The target was the UBX domain of plant UBX domain-containing protein 11 from Arabidopsis thaliana.

Target sequence: KKASDVHLNIRLPDGSSLQEKFSVTSILRMVKDYVNSNQTIGLGAYDLAVPYPRKVYTDQDLDKSLSELRLFDRQALVV

Starting binder sequence: SERERKIAAIEDIIERIGNILNDMRDSYDEMIREGASFEAYKDFFDGMTLEIEILIEEITTLIQELNN

In silico complex, binder last:
Amino acid sequence: KKASDVHLNIRLPDGSSLQEKFSVTSILRMVKDYVNSNQTIGLGAYDLAVPYPRKVYTDQDLDKSLSELRLFDRQALVV
Amino acid sequence: SERERKIAAIEDIIERIGNILNDMRDSYDEMIREGASFEAYKDFFDGMTLEIEILIEEITTLIQELNN
């Protein structure tokens, strides 16, 4: 199977960024788990968002795939 | 090839930045036409500028990877 991979760039509140490759079939929860495991700034409760066009992803979106959410290659996300 | 994919990604990101700049111009023209304060459009401008900033960082990274 030729699942496409996407590179996501996740901007943290301190201005730093995390970059990681995910399959388009990965669910958003996997992305959030990655952020939780790789940040050191002590994030509390948060949502991931696309800054433009603005879209905030909530708990309802965590089990949706990146393709379903239309999060494609090199998409920027903010915390 | 990996090199070709990185070049294509850079080109895609450049196009995406251009589209955002066009949207920014359209939003600015609308703001002026409506006589609206900048405060009413600030969230749109902030989102556009943040997205562009992140995309520029991505291009910089890709160029560094191509140069090894």

All structures and outcomes described here were predicted by computation, and none was measured in an experiment.

## Variant 1: Ile32 to Val and Asp43 to Glu

Changing the binder's Ile32 to Val and Asp43 to Glu left predicted binding about the same. The starting design could not be placed reliably on the target, so there were no old contacts to compare. In the variant, Val32 in helix 1 had no consistent partner, while Glu43 in helix 2 lay against target Arg54 and formed a salt bridge with it. That charge pair brought no evident gain, and the starting design remained the template, the design on which the next changes were made.

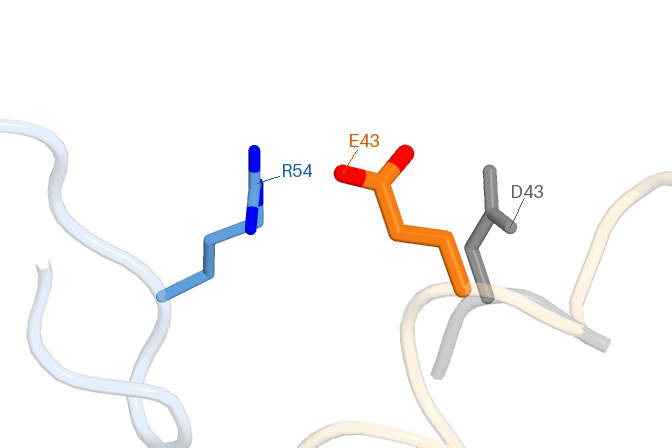
Binder Asp43 to Glu beside target Arg54, with the old side chain in gray, the new one in orange and the target residue in blue. Only one of the repeated predictions is pictured each time, with dashes for its possible hydrogen bonds; the text goes by what most predictions agree on, which may be fewer bonds.

## Variant 2: Phe44 to Leu

Predicted binding was stronger with Phe44 to Leu, in the binder's second helix. Where the template had no dependable binding mode, Leu44 now rested against target Tyr52. A smaller, more flexible hydrophobic side chain may have fitted beside that ring more easily than phenylalanine did. This variant became the template.

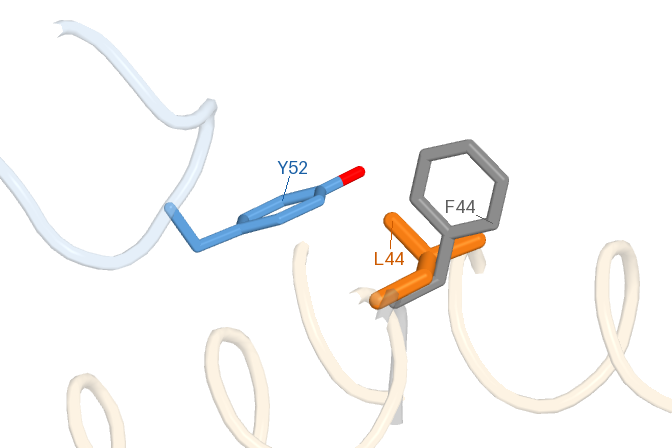
Binder Phe44 to Leu, with target Tyr52.

## Variant 3: Glu53 to Tyr

Glu53 to Tyr, in helix 2, was expected to hurt and was not kept. The glutamate had formed a salt bridge with target Arg11, and tyrosine could lie against the arginine but could not balance its charge. Binder Leu50, Glu51 and Ile54 also lost their packing against target Val78, Pro51 and Asn9, respectively, which suggested that the bulky ring disturbed the seating of the helix.

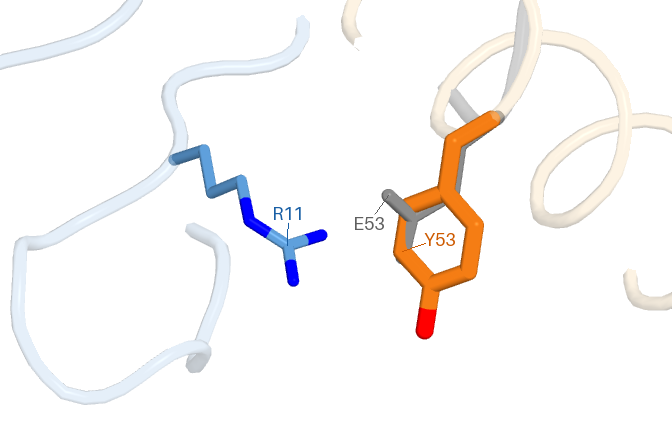
Binder Glu53 to Tyr, with target Arg11.

## Variant 4: Ile20 to Tyr

With Ile20 to Tyr in helix 1, predicted affinity was lower, so the template kept isoleucine. Both side chains contacted target Tyr52, but the surroundings shifted. Binder Glu51 lost its contact with that tyrosine, Leu50 moved from target Val78 to target Arg11, and binder Ile54 came away from the arginine. The larger ring probably cost helix 2 some of its fit.

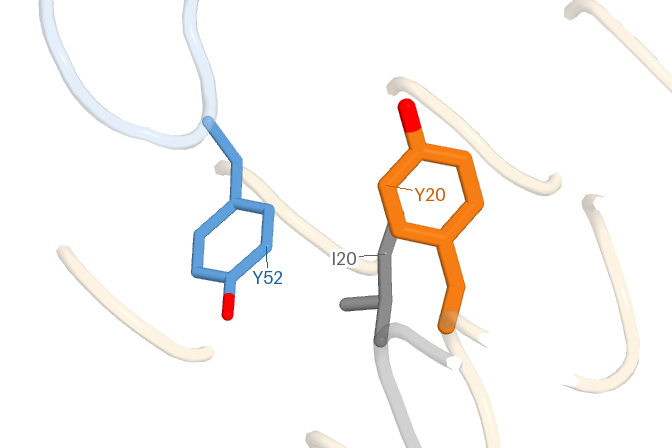
Binder Ile20 to Tyr, next to target Tyr52.

## Variant 5: Glu57 to Gln

Glu57 to Gln made no appreciable difference to predicted binding, and the template stayed as it was. This helix 2 residue exchanged a salt bridge with target Arg11 for a hydrogen bond to the same residue. Glutamine has the reach of glutamate without its charge, so a polar group at that distance seemed to be enough.

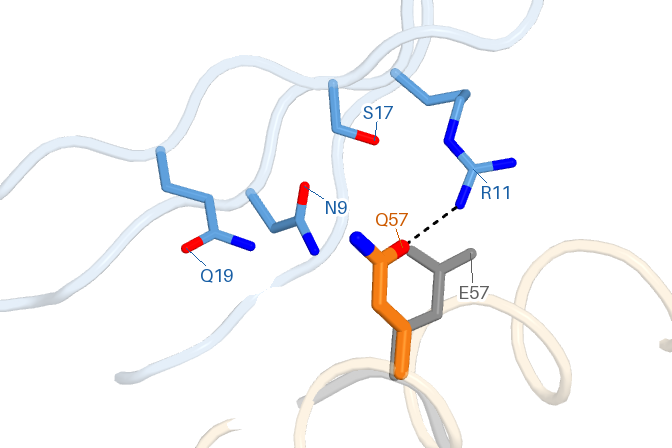
Binder Glu57 to Gln, with target Asn9, Arg11, Ser17 and Gln19.

## Variant 6: Leu44 to Glu and Glu51 to Thr

Together, Leu44 to Glu and Glu51 to Thr in helix 2 left predicted affinity essentially unchanged, and the pair was not adopted. Glu44 still leaned on target Tyr52, presumably through the nonpolar stem of its side chain. Glu51 had lain against target Pro51 and Tyr52 and hydrogen-bonded to target Gln75, whereas the shorter Thr51 only grazed the two rings. The salt bridges from binder Glu53 to target Arg11 and from binder Glu58 to target Arg74 disappeared, while binder Glu2 gained one with target Lys1. The two changes could have been individually neutral or could have offset each other.

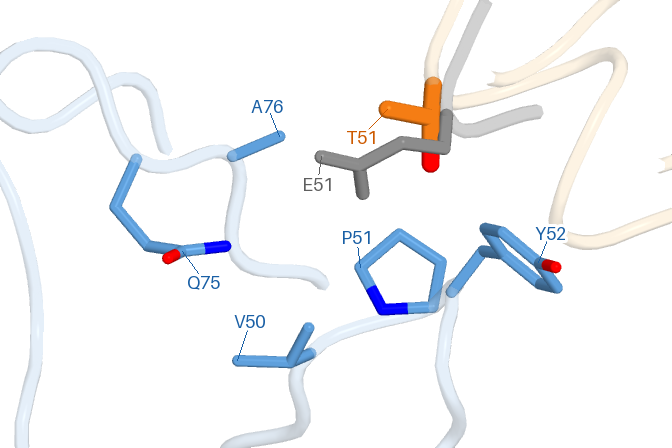
Binder Glu51 to Thr, with target Val50, Pro51, Tyr52, Gln75 and Ala76.

## Variant 7: Gly18 to Thr and Glu51 to Thr

Combining Gly18 to Thr with Glu51 to Thr was expected to help slightly, and both entered the template. Position 18 in helix 1 made no lasting contact with the target before or after. Thr51 again gave up the glutamate's hydrogen bond to target Gln75 and only brushed target Pro51 and Tyr52, and binder Leu50 lost touch with the proline. These contacts did not explain the small gain, and neither change could be credited alone.

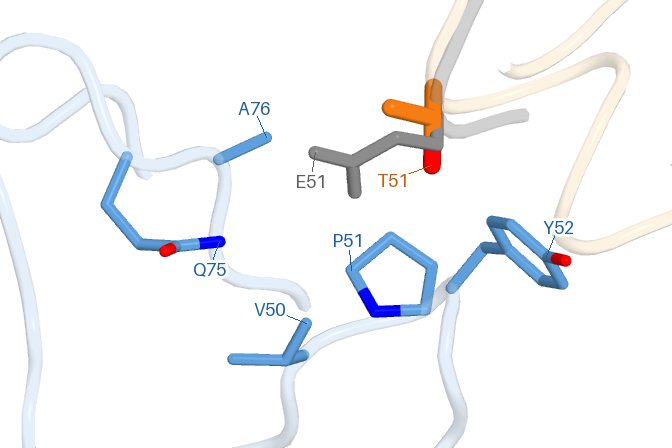
Binder Glu51 to Thr, shown among target Val50, Pro51, Tyr52, Gln75 and Ala76.

## Variant 8: Gly47 to Tyr and Ile54 to Gln

Predicted binding held roughly level after Gly47 to Tyr and Ile54 to Gln, both in helix 2, so neither was carried forward. Gly47 had scarcely reached target Pro51 and Tyr52, while Tyr47 settled against target Pro51 and Arg54. Gln54 kept the isoleucine's contacts with target Asn9, Arg11 and Ala76, and added hydrogen bonds to the Asn9 side chain and the backbone of target Asn9 and Leu77. Polar groups must shed water to form such bonds, and that cost may have cancelled their benefit.

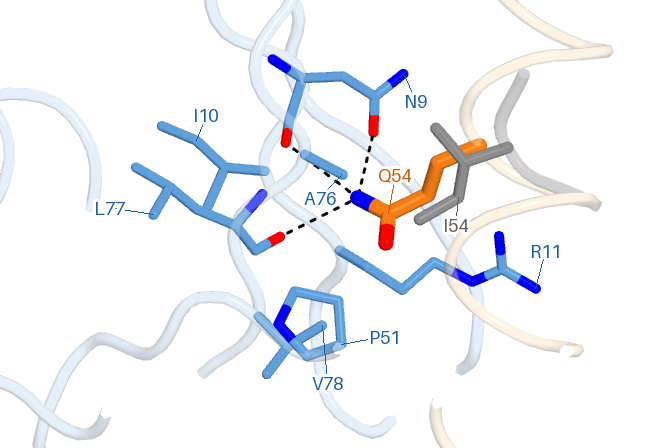
Binder Ile54 to Gln, with target residues including Asn9, Arg11, Ala76 and Leu77.

## Variant 9: Ile13 to Glu and Arg16 to His

Ile13 to Glu and Arg16 to His, both in helix 1, gave weaker predicted binding and were set aside. In the template, Ile13 lightly touched target Arg74, while Arg16 lay against target Phe72 and hydrogen-bonded to the backbone of target Arg74. The variant could no longer be positioned with confidence. Losing the hold on this target loop was a plausible cause, although the two changes could not be separated here.

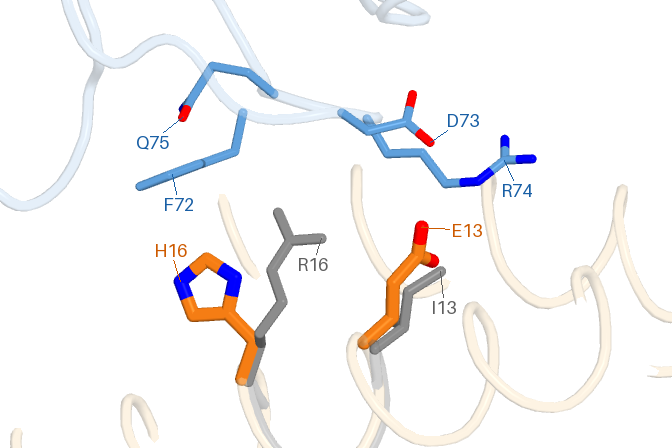
Binder Arg16 to His and Ile13 to Glu, with target Phe72, Asp73, Arg74 and Gln75.

## Variant 10: Arg16 to Tyr and Glu58 to Gln

The pairing of Arg16 to Tyr with Glu58 to Gln was expected to hurt, and the template was retained. Tyr16 preserved the contact with target Phe72 but lost the hydrogen bond to the backbone of target Arg74. On helix 2, Gln58 touched that arginine and bonded to its backbone, replacing the salt bridge made by Glu58. Either lost interaction could have contributed.

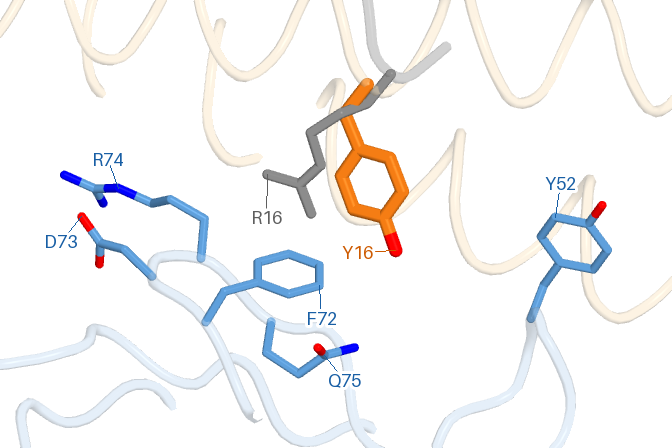
Binder Arg16 to Tyr, with target Tyr52, Phe72, Asp73, Arg74 and Gln75.

## Variant 11: Ile13 to Leu and Leu55 to Tyr

Predicted affinity was higher with Ile13 to Leu and Leu55 to Tyr, and this variant became the template. Leu13 sat against target Arg74, which isoleucine had only skimmed. On helix 2, Tyr55 made glancing contact with target Arg74 and Ala76, where Leu55 had made none that persisted. Binder Arg16 also gained a hydrogen bond to the backbone of target Asp73. The pair appeared to improve the fit around this loop, though the share of each change was unknown.

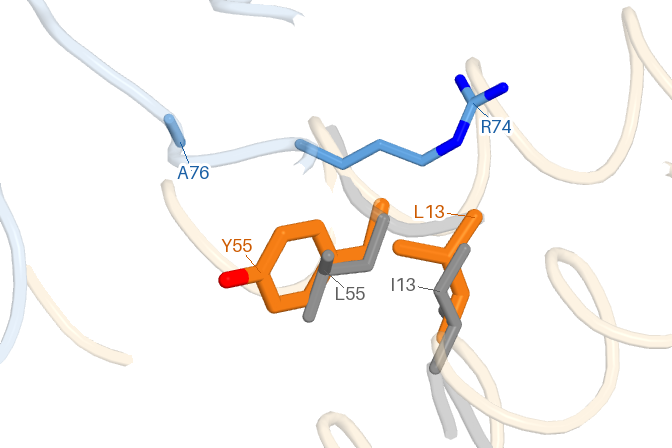
Binder Ile13 to Leu and Leu55 to Tyr, with target Arg74 and Ala76.

## Variant 12: Glu57 to Asp and Leu62 to Tyr

Glu57 to Asp with Leu62 to Tyr weakened predicted binding, and both helix 2 changes were dropped. Asp57, although shorter, kept the salt bridge with target Arg11. Tyr62 pressed against target Arg74 more fully than leucine had, and that arginine's partners changed: it lost its salt bridge with binder Glu58, gained one with binder Asp12 and came close to the positive charge of binder Arg16. The resulting repulsion might have been costly, as might the reduced reach at position 57.

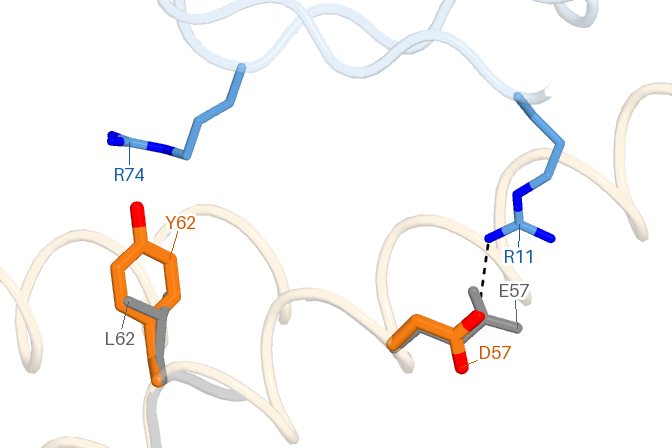
Binder Glu57 to Asp and Leu62 to Tyr, with target Arg11 and Arg74.

## Variant 13: Arg16 to His

On its own, Arg16 to His made predicted binding far weaker, so arginine stayed. It had hydrogen-bonded to the backbone of target Asp73 and Arg74, whereas histidine managed only a faint contact with target Phe72. Arginine carries several hydrogen bond donors at the end of a long, flexible side chain, well suited to a loop's exposed carbonyls. This single change pointed to those bonds as an anchor, consistent with both earlier variants that replaced Arg16.

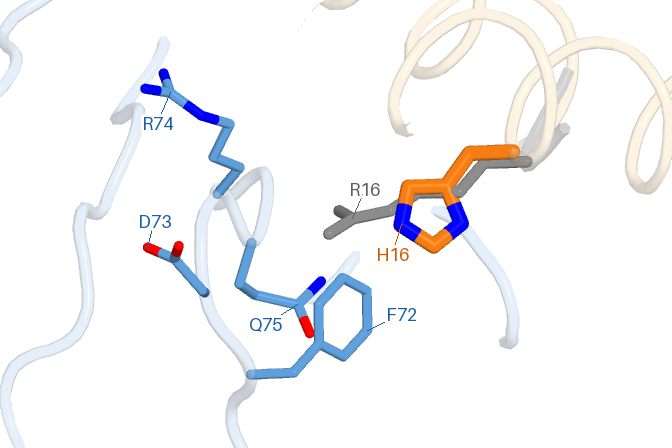
Binder Arg16 to His, beside target Phe72, Asp73, Arg74 and Gln75.

## Variant 14: Glu58 to Ser

Glu58 to Ser was expected to help and was taken into the template. The salt bridge with target Arg74 gave way to a hydrogen bond from Ser58 to target Asn9. Binder Glu57 gained hydrogen bonds to target Asn9 and Ser17, and binder Thr61 gained one to target Gln19. The small serine probably let helix 2 settle against the target's strands, forming a polar network worth more than the charge pair.

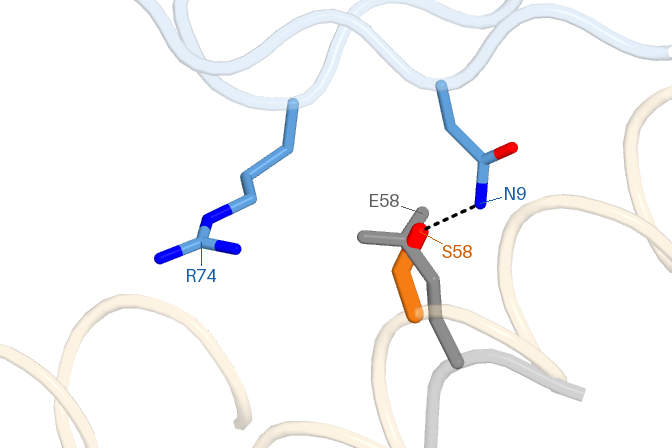
Binder Glu58 to Ser, with target Asn9 and Arg74.

## Variant 15: Thr51 to Val and Ile54 to Thr

Predicted affinity was lower after Thr51 to Val and Ile54 to Thr, and neither was kept. In this template, Thr51 hydrogen-bonded to the backbone of target Tyr52. Valine, lacking the hydroxyl, instead nestled against target Pro51, Tyr52 and Ala76. Thr54 retained contact with target Asn9 and Ala76 but no longer reached target Arg11. Hydrogen bonds from binder Arg16, Ser58 and Thr61 to target Arg74, Asn9 and Gln19, respectively, were also lost, suggesting that the pair unsettled both helices.

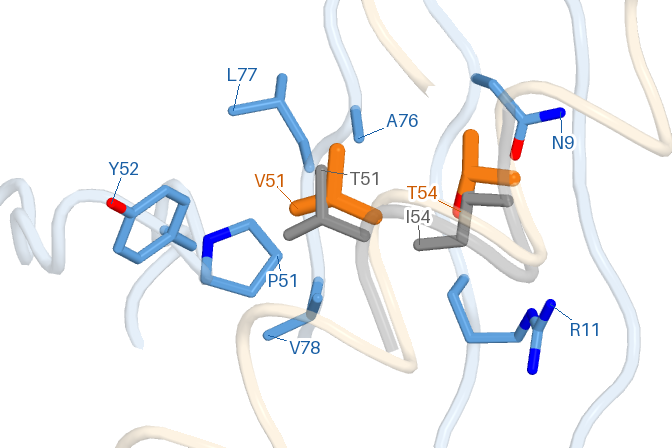
Binder Ile54 to Thr and Thr51 to Val, with target residues including Asn9, Arg11, Pro51, Tyr52 and Ala76.

## The best design and what the predictions favored

Variant 14 was the best overall, with a confidently modelled interface and far stronger predicted binding than the start. It carried Ile13 to Leu, Gly18 to Thr, Phe44 to Leu, Glu51 to Thr, Leu55 to Tyr and Glu58 to Ser.

Final binder sequence: SERERKIAAIEDLIERITNILNDMRDSYDEMIREGASFEAYKDLFDGMTLTIEIYIESITTLIQELNN

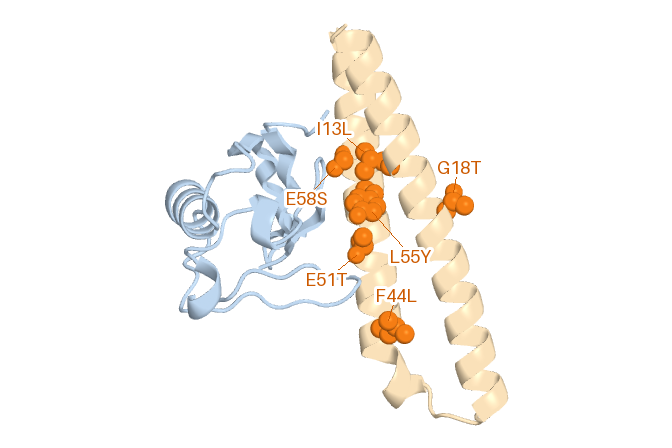
The whole final complex, with the target in pale blue, the binder in pale orange and side chains that differ from the start as orange spheres.

The predictions favored a binder that engaged three parts of the target. At the target's Asp73 and Arg74 loop, the clearest preference was for arginine at binder position 16 to bond to the backbone, with binder Leu13 and Leu62 lying against the target arginine. Around target Tyr52, the favored design used nonaromatic hydrophobic side chains, binder Ile20, Leu44 and Met48, with hydrogen bonds from binder Asp23 and Thr51. Along the target's strands, binder Leu50 and Ile54 supplied packing, while a long polar residue at 57, a small hydroxyl-bearing one at 58 and Thr61 bonded to target Asn9, Arg11, Ser17 and Gln19.

The predictions argued against replacing binder Arg16, and against the aromatic rings tried at binder positions 20, 44 and 53. They also disfavored binder Asp57 with Tyr62, and Val51 with Thr54, though only as pairs. Extra salt bridges and hydrogen bonds did not reliably raise predicted affinity, so each change was best judged by its effect on the whole interface.